# Redesigning a Minibinder Against a DUF2958 Domain-Containing Protein

The target is a bacterial DUF2958 domain-containing protein.

Target sequence: MFSTLRHFINISQLSSLQSYLAGEERQYFLSLLKDLENRILHMPTPYETTEQGIAAPVSLHYFKGGSDWYIVEKDSSGEQLQAFGYACLNGDKINAEMGYINIEELIKCDVEFDLYWTPTALRNVIDKKYITIEESSYETYEEADLI

Starting binder sequence: MREIIIEALRRMGFSEKIIEIAVKQMEEHSGLTDEEAKEAVREVEKKIAKGHPPNPRMLLVVLLKMR

Here is the predicted structure of the unmutated complex.
Amino acid sequence: MFSTLRHFINISQLSSLQSYLAGEERQYFLSLLKDLENRILHMPTPYETTEQGIAAPVSLHYFKGGSDWYIVEKDSSGEQLQAFGYACLNGDKINAEMGYINIEELIKCDVEFDLYWTPTALRNVIDKKYITIEESSYETYEEADLI
Amino acid sequence: MREIIIEALRRMGFSEKIIEIAVKQMEEHSGLTDEEAKEAVREVEKKIAKGHPPNPRMLLVVLLKMR
Repeated sequence: MFSTLRHFINISQLSSLQSYLAGEERQYFLSLLKDLENRILHMPTPYETTEQGIAAPVSLHYFKGGSDWYIVEKDSSGEQLQAFGYACLNGDKINAEMGYINIEELIKCDVEFDLYWTPTALRNVIDKKYITIEESSYETYEEADLI
Repeated sequence: MREIIIEALRRMGFSEKIIEIAVKQMEEHSGLTDEEAKEAVREVEKKIAKGHPPNPRMLLVVLLKMR
């Protein structure tokens, strides 16, 4: 069921999730994990979001301490699982930058996978002073969000 | 700064189609001098030299943050 997601989550979190799946919140966590599995399966691969620029969705978020890694594109083509994204280490927004992130290294360092992340435009995580009025994900944040 | 960005993206190996798309995105956030564009290119080239595959978003975000 979660054959893809398990490669994105550290062992400590996987162990905790197995415990939750055996408990009273089983259906909640099954639904959450299934949605995450589908998100990862359908994530863009390298260069697929080029035309979207800074409007490209950040599909995944990792964090540990004051550090954040915002994932835009997955890259499973090499020997190690990598991703393209925006890394902000120790809250240092000045030196935060786009680059390739080694997911296997994040996992080895027990960096937390954000289970509750809601995808948002890359511009929203860079710095609010660069956000345009239309950044509210005009296409995904429809004014008539009913239909 | 347009010519500086175009030449840098060519050196990085991108097609003319991708260069056109990327430059348009960068011009939407432009206001930078030639010197600032050269500085942004140098920053991205450092990352590439450290082994990062080139990606136009690396340059776009550096330029955006210089404003």

Every structure and every change in binding described here comes from a computational model scoring predicted interfaces, not from a laboratory measurement.

## 1. Asn55Ser + Arg67Lys

Binder Asn55 sits in the loop before helix 4 and rests against the target's Tyr47 and Phe84. Arg67, at the binder's C-terminus, only grazes the target's Tyr130. The variant shortens the first side chain and keeps the charge of the second.

The result is a large predicted loss, so the starting design remains the best design so far. The model no longer places the binder with confidence, so no new contacts can be read. Serine's shorter reach may contribute, but the two substitutions are not separated.

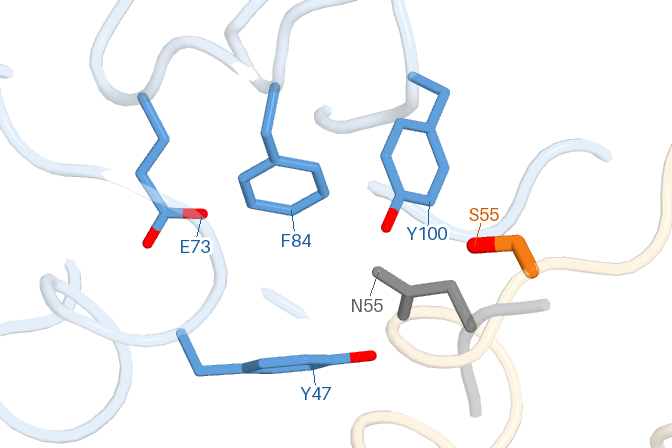
Close-up of Asn55Ser, with the old side chain in gray, the new one in orange, and target residues Tyr47, Glu73, Phe84 and Tyr100 in blue. Only one of the repeated predictions is pictured each time, with dashes for its possible hydrogen bonds; the text counts only contacts that most of the models share.

## 2. Leu60Lys + Arg67Met

Leu60, on binder helix 4, lies against the target's Gly53 and Ile54. Arg67 again has only its slight contact with target Tyr130.

This variant is predicted to be strongly deleterious, and the best design so far is unchanged. Its placement is too uncertain to interpret contact by contact. A likely factor is lysine's charge, which suits a nonpolar neighbor like Ile54 poorly.

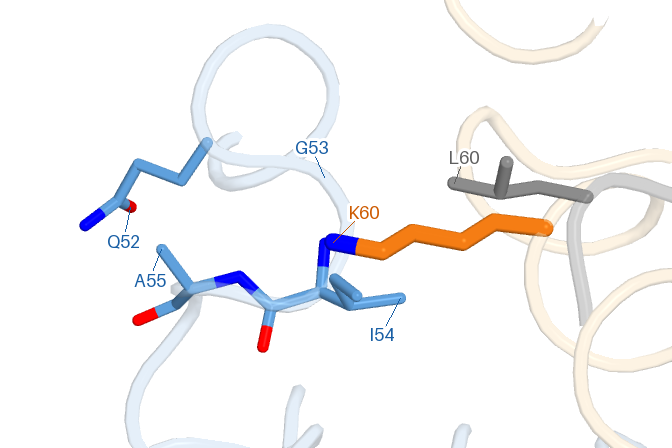
Close-up of Leu60Lys, laid onto the earlier pose, with target residues Gln52, Gly53, Ile54 and Ala55.

## 3. Asn55Lys + Lys65Glu

Asn55 returns, this time becoming a longer, charged residue beside the target's Tyr47 and Phe84. Lys65, on helix 4, hydrogen-bonds to target Tyr86 and to the backbone of target Lys93 and Ala96, and it also touches target Tyr130.

Predicted affinity decreases sharply, and the starting design still leads. Again the model offers no reliable pose. Glutamate reverses the charge at position 65, which plausibly disrupts that hydrogen-bonding network.

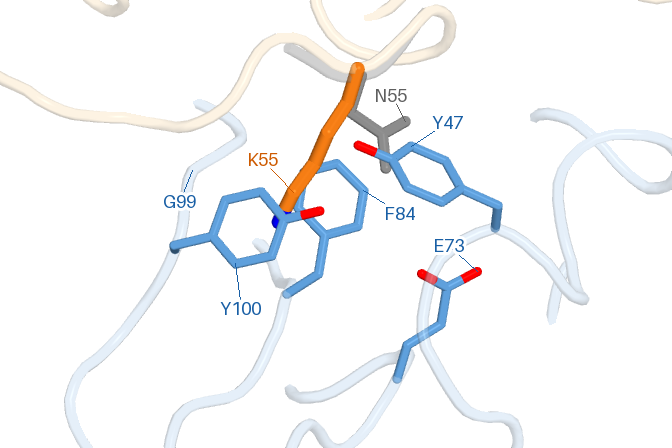
Close-up of Asn55Lys, laid onto the earlier pose, with target residues Tyr47, Glu73, Phe84, Gly99 and Tyr100.

## 4. His52Phe + Asn55Ile

His52, in the same binder loop, touches the target's Gly99 and Tyr100 and hydrogen-bonds to the backbone of Tyr100. Asn55 keeps its place by target Tyr47 and Phe84. Both polar side chains become hydrophobic.

The modelled interaction gets much weaker, and the variant is set aside. The binder now docks differently: Phe52 lands against target Trp69, Glu105, Leu106 and Cys109, while the backbone of Ile55 hydrogen-bonds to the backbone of target Tyr100. Losing two polar side chains may make the original pose harder to hold.

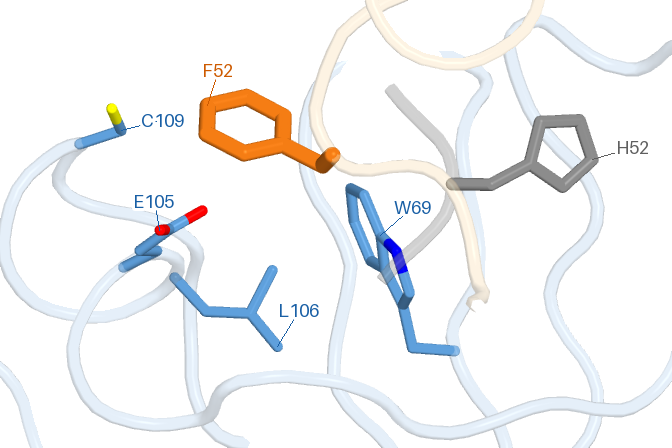
Close-up of His52Phe, with the old binder laid onto the new pose and target residues Trp69, Glu105, Leu106 and Cys109.

## 5. Phe14Val + Leu60Met

Phe14, in a binder loop, rests against the target's Tyr47. Leu60 covers target Gly53 and Ile54. Both replacements are nonpolar.

A large predicted loss follows, leaving the best design so far in place. No trustworthy contacts emerge. Polarity cannot be the explanation here; valine's smaller size at position 14 is one candidate, but the pair leaves the cause open.

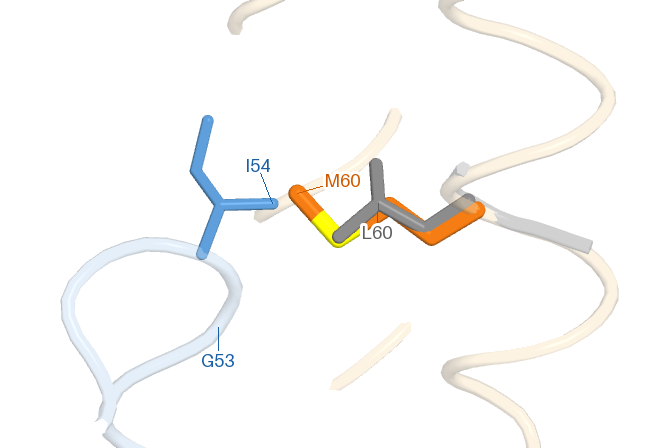
Close-up of Leu60Met, with target residues Gly53 and Ile54.

## 6. Arg57Glu + Leu64Lys

Arg57, on helix 4, is a hub. It forms a salt bridge with target Glu73, hydrogen-bonds to Thr49 and to the backbone of Thr49 and Gly53, and touches Phe84 and Met98. Leu64, further along the helix, meets target Ile54 and Tyr130.

The variant is predicted to diminish binding severely, and it is not carried forward. Its interface cannot be resolved with confidence. Glutamate at position 57 would face target Glu73 with a like charge, a probable source of repulsion.

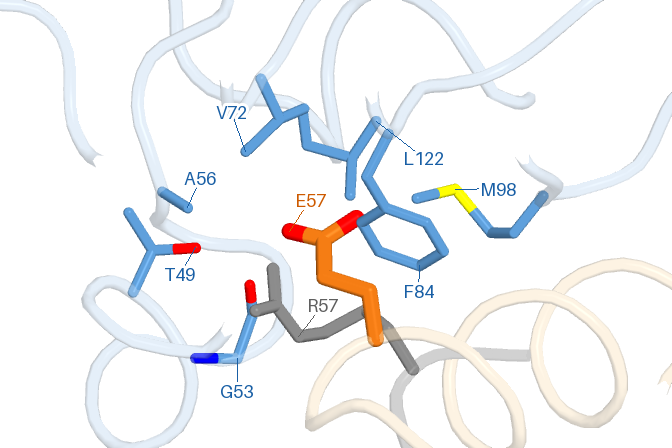
Close-up of Arg57Glu, laid onto the earlier pose, with target residues Thr49, Gly53, Ala56, Val72, Phe84, Met98 and Leu122.

## 7. Ile21Arg + Lys65Ile

Ile21, on helix 2, touches the target's Glu51, so arginine would bring an opposite charge to it. Lys65 holds its hydrogen bonds to target Tyr86, Lys93 and Ala96.

On balance, the change is predicted to be highly deleterious, and the starting design stays in front. The pose is again unreliable, so whether Arg21 ever pairs with Glu51 is unknown. Isoleucine's side chain cannot form hydrogen bonds, a likely cost at position 65.

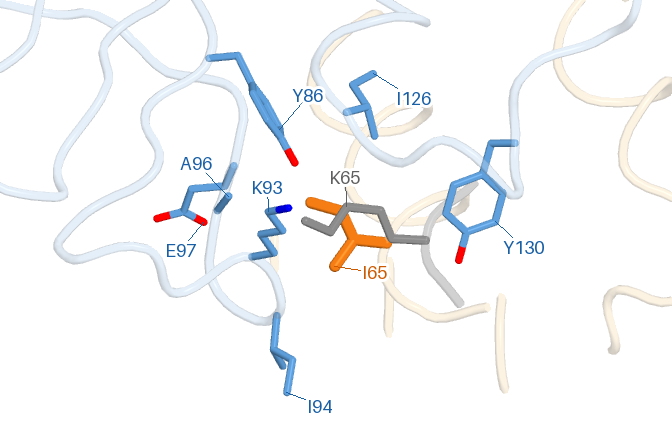
Close-up of Lys65Ile, laid onto the earlier pose, with target residues Tyr86, Lys93, Ile94, Ala96, Glu97, Ile126 and Tyr130.

## 8. Lys47Ala + Pro53Phe + Pro56Ile

Lys47, on helix 3, makes a salt bridge with target Glu97. Pro53, in the loop, sits against target Tyr100, and Pro56, at the start of helix 4, brushes target Tyr47 and Thr50.

The predicted loss is large, and nothing is kept. The new side chains have no dependable positions. Alanine cannot form the salt bridge, which may account for part of the drop.

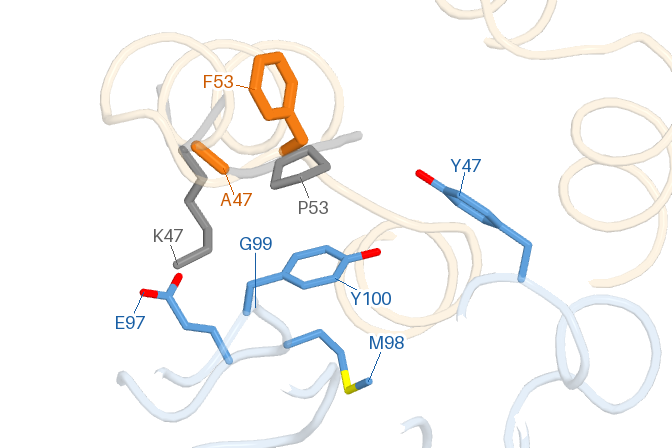
Close-up of Pro53Phe and Lys47Ala, laid onto the earlier pose, with target residues Tyr47, Glu97, Met98, Gly99 and Tyr100.

## 9. Pro56Gln + Leu64Lys

Pro56 has its light contact with target Tyr47 and Thr50. Leu64 meets target Ile54 and Tyr130, and lysine replaces it as in the sixth variant.

Predicted affinity again falls steeply, so the best design so far does not change. The model commits to no clear interface. Exchanging a nonpolar side chain for a charged one beside Ile54 is a reasonable suspect, though Pro56Gln may share the blame.

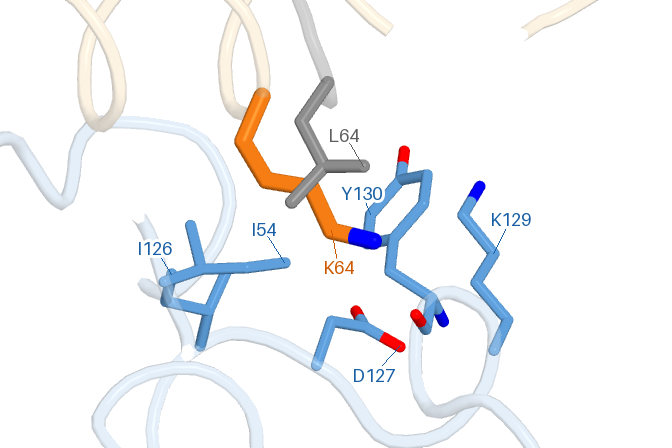
Close-up of Leu64Lys, laid onto the earlier pose, with target residues Ile54, Ile126, Asp127, Lys129 and Tyr130.

## 10. Ile18Val + His52Tyr + Arg57Gln

Ile18, on helix 2, touches the target's Thr50. His52 contacts Gly99 and Tyr100, and Arg57 has its salt bridge to target Glu73 along with several hydrogen bonds.

This combination is predicted to be neutral, and the starting design is retained. Gln57 gives up the salt bridge but keeps the hydrogen bonds to target Thr49 and to the backbone of Thr49 and Gly53. Val18 now barely reaches Thr50, and Tyr52 keeps only Gly99. Glutamine's polar side chain seems able to cover much of arginine's role.

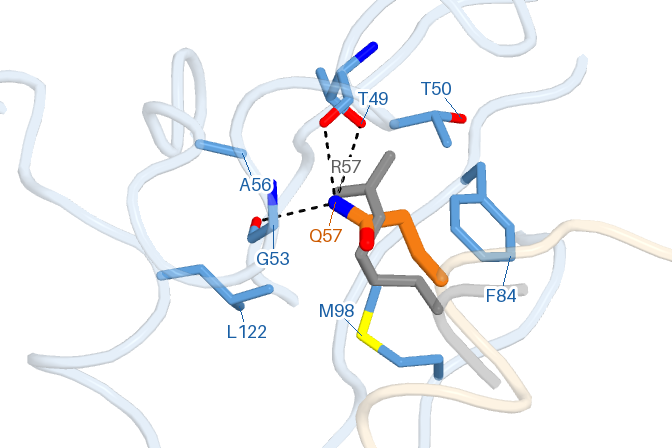
Close-up of Arg57Gln, with target residues Thr49, Thr50, Gly53, Ala56, Phe84, Met98 and Leu122.

## 11. Gln25Met + Asn55Gly + Arg57Ala

Gln25, on helix 2, hydrogen-bonds to the backbone of target Thr50 and Glu51. Asn55 lies by Tyr47 and Phe84, and Arg57 is the helix 4 hub. All three polar side chains are replaced by nonpolar or absent ones.

The modelled interaction becomes far weaker, and the starting design holds its place. No confident arrangement survives. The new residues cannot supply the lost side-chain hydrogen bonds, which probably matters, but no single position can be blamed.

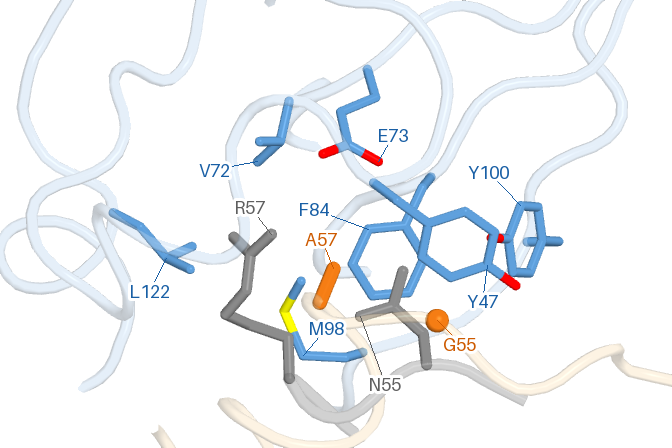
Close-up of Arg57Ala and Asn55Gly, laid onto the earlier pose, with target residues Tyr47, Val72, Glu73, Phe84, Met98, Tyr100 and Leu122.

## 12. Gln25Tyr + His52Phe + Asn55Gly

Gln25 and Asn55 change again, now with His52, which hydrogen-bonds to the backbone of target Tyr100.

The outcome is another large predicted loss, with no change to the best design so far. The contacts are once more unreadable. Phenylalanine cannot replace histidine's side-chain hydrogen bond, one plausible cost among three.

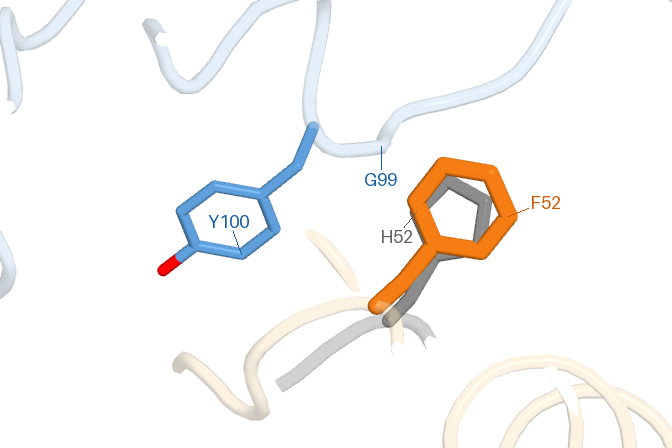
Close-up of His52Phe, laid onto the earlier pose, with target residues Gly99 and Tyr100.

## 13. Phe14Met + Ile18Val + Arg57Gln

Two substitutions return from the tenth variant: Ile18Val near target Thr50, and Arg57Gln at the hub. His52 is left alone, and Phe14, which rests against target Tyr47, becomes methionine.

The variant is predicted to boost binding greatly. It becomes the best design so far, and all three substitutions are carried forward. Met14 stays on Tyr47, and Gln57 keeps its hydrogen bonds. Elsewhere, binder Asn55 gains a hydrogen bond to target Glu73, and Pro56 now rests on Thr50. Compared with the tenth variant, the difference must come from gaining Phe14Met, avoiding His52Tyr, or both.

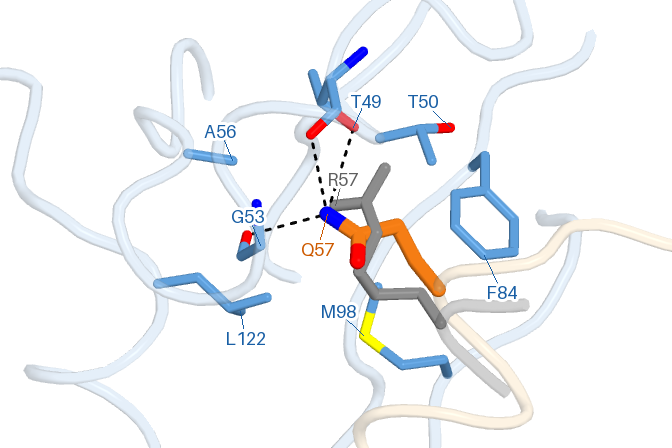
Close-up of Arg57Gln, with target residues Thr49, Thr50, Gly53, Ala56, Phe84, Met98 and Leu122.

## 14. Leu63Tyr + Lys65Asn

Leu63, on helix 4, has no steady contact with the target. Lys65 still hydrogen-bonds to target Tyr86 and to the backbone of Lys93 and Ala96.

Predicted affinity decreases markedly, so the previous variant remains the reference. Tyr63 finds no steady partner either, while Asn65 merely skims target Ile126 and Lys128. Asparagine is polar but shorter than lysine, and probably cannot reach the same partners.

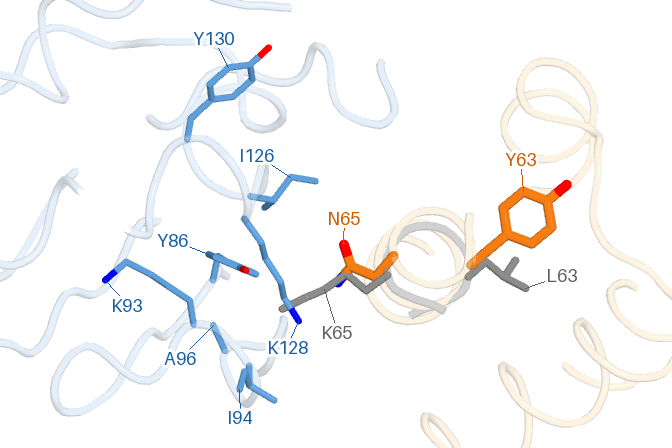
Close-up of Lys65Asn and Leu63Tyr, with target residues Tyr86, Lys93, Ile94, Ala96, Ile126, Lys128 and Tyr130.

## 15. Ile21Val + Met58Ile

Ile21 touches target Thr50 and Glu51 from helix 2. Met58, on helix 4, covers target Phe84 and Met98. Both replacements remain nonpolar.

There is a clear predicted gain, and both substitutions join the best design so far. Val21 and Ile58 keep the same partners as their predecessors. The visible change is at binder His29, which now touches target Ile54 and hydrogen-bonds to Glu135. That may help, although some contacts of Lys47, Val61 and Arg67 disappear.

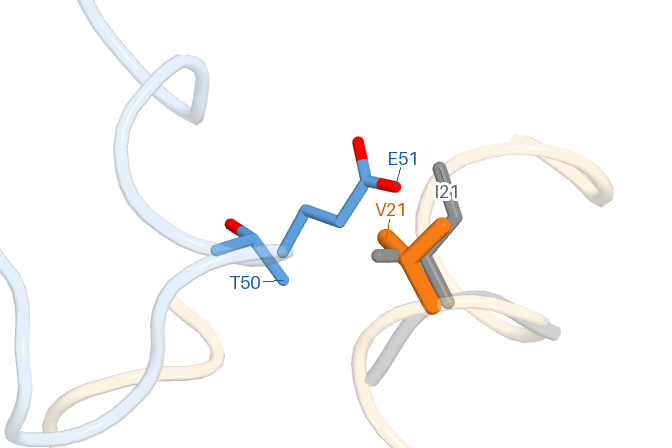
Close-up of Ile21Val, with target residues Thr50 and Glu51.

## 16. Met14Phe + Pro54Lys + Pro56Leu

Met14 rests on target Tyr47, and this substitution restores the starting residue. Pro54 lightly touches Tyr47 and Tyr100, while Pro56 contacts Tyr47 and Thr50.

The change is predicted to be strongly deleterious and is dropped. The pose shifts: Phe14 loses Tyr47, and Leu56 barely meets Thr50 and Gly53. Binder Lys17 gains a salt bridge with target Glu51, but Gln25 loses its hydrogen bond to that residue's backbone. The new charge pair evidently does not compensate in the model.

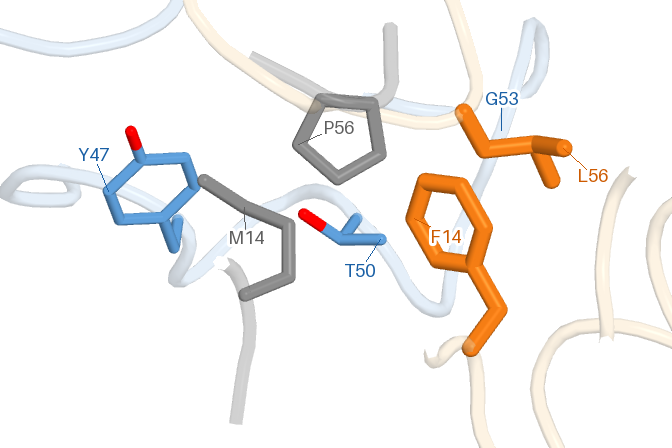
Close-up of Pro56Leu and Met14Phe, with target residues Tyr47, Thr50 and Gly53.

## 17. Pro53Lys + Gln57Tyr + Val61Phe

Pro53 sits on target Tyr100, Gln57 hydrogen-bonds to Thr49 and Gly53, and Val61, on helix 4, touches Met98. Each gives way to a larger side chain.

Despite their size, binding is predicted to drop heavily, and the best design so far stands. Lys53 forms a salt bridge with target Asp75, Tyr57 keeps the hydrogen bonds, and Phe61 spreads over Tyr86, Ala96, Glu97, Met98 and Ile126. Meanwhile, His29 loses Glu135, and Lys47 loses its hydrogen bond to the backbone of Met98. These losses may matter, but the contacts alone do not explain so large a fall.

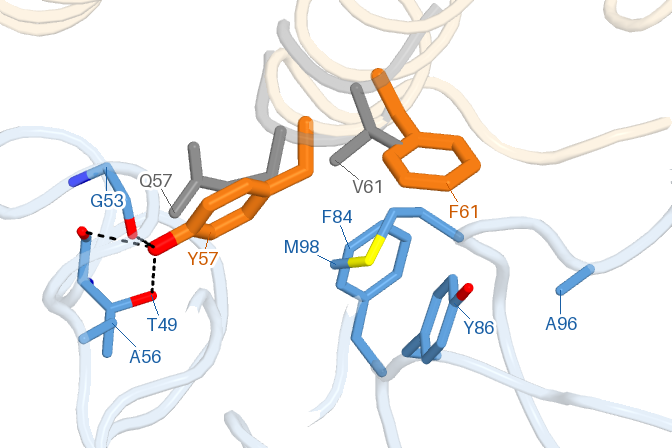
Close-up of Gln57Tyr and Val61Phe, with target residues Thr49, Gly53, Ala56, Phe84, Tyr86, Ala96 and Met98.

## 18. Asn55Asp + Lys65Ile

In the current best design, Asn55 touches target Tyr47, Phe84 and Tyr100 and hydrogen-bonds to Glu73 and Tyr100. Lys65 hydrogen-bonds to Tyr86 and to the backbone of Lys93, Ile94 and Ala96.

A large predicted loss results, and neither substitution is kept. The model cannot settle on an interface. Aspartate would set a negative charge near target Glu73, and isoleucine would remove lysine's hydrogen bonds; either could hurt.

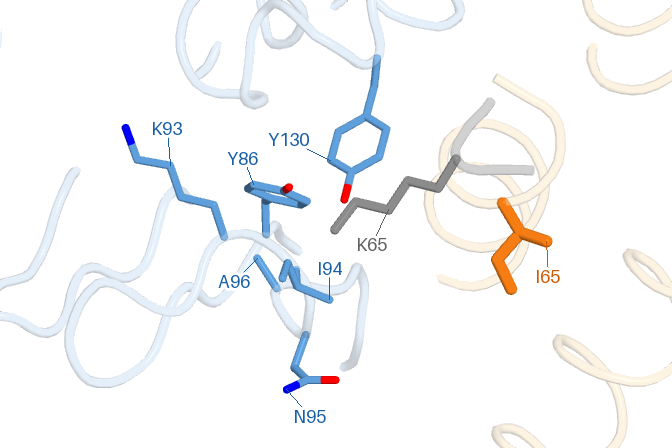
Close-up of Lys65Ile, laid onto the earlier pose, with target residues Tyr86, Lys93, Ile94, Asn95, Ala96 and Tyr130.

## 19. Glu28Gln + Pro56Ala

Glu28, on helix 2, barely meets target Glu135. Pro56 rests on target Tyr47 and Thr50.

The variant is predicted to weaken binding greatly, so the best design so far is unchanged. Neither new side chain keeps a steady contact, and the pose shifts, with Met14 leaving Tyr47 and Val21 leaving Thr50. Alanine's smaller surface is the likelier culprit, since Glu28 contributed little, but the two are not isolated.

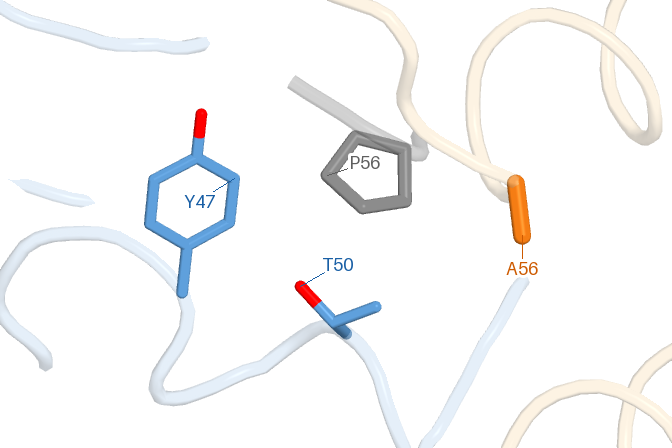
Close-up of Pro56Ala, with target residues Tyr47 and Thr50.

The overall best is therefore the fifteenth variant, which carries Phe14Met, Ile18Val, Ile21Val, Arg57Gln and Met58Ile and has a much stronger predicted interaction than the start.

Final binder sequence: MREIIIEALRRMGMSEKVIEVAVKQMEEHSGLTDEEAKEAVREVEKKIAKGHPPNPQILLVVLLKMR

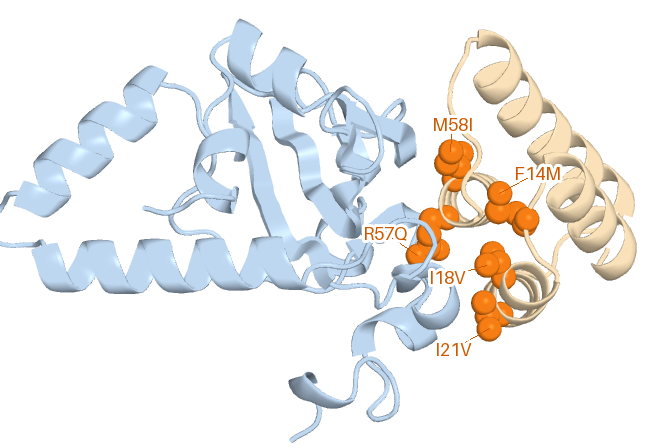
The whole final complex, with the target in pale blue, the binder in pale orange, and the side chains that differ from the start as orange spheres.

## What This Target Wants from a Binder

The predictions favor a binder whose helix 4 and preceding loop carry most of the interface, with helix 2 in support. Because every variant combines substitutions, these lessons are tendencies rather than isolated effects.

Position 65 favors lysine, which is long and positively charged and hydrogen-bonds around target Tyr86, Lys93 and Ala96; glutamate, asparagine and isoleucine all appear in losing variants. Position 55 favors asparagine, since none of its five replacements appears in a variant that holds its ground. Position 57 favors a polar side chain that hydrogen-bonds to target Thr49 and Gly53. Glutamine serves well without arginine's salt bridge, whereas glutamate, alanine and tyrosine all accompany losses.

Near target Gly53 and Ile54, leucine is favored at positions 60 and 64, and lysine is best avoided. Compact nonpolar residues suit positions 18, 21 and 58, methionine suits position 14 beside Tyr47, and proline is favored at position 56. On helix 2, Gln25 and His29 add useful polar contacts, and Lys47 on helix 3 pairs with target Glu97.

Two cautions follow. Negative charge near target Glu73 looks unfavorable, and more contact does not guarantee stronger predicted binding, as the bulky seventeenth variant shows. The predictions favor modest changes that leave the surrounding contacts intact.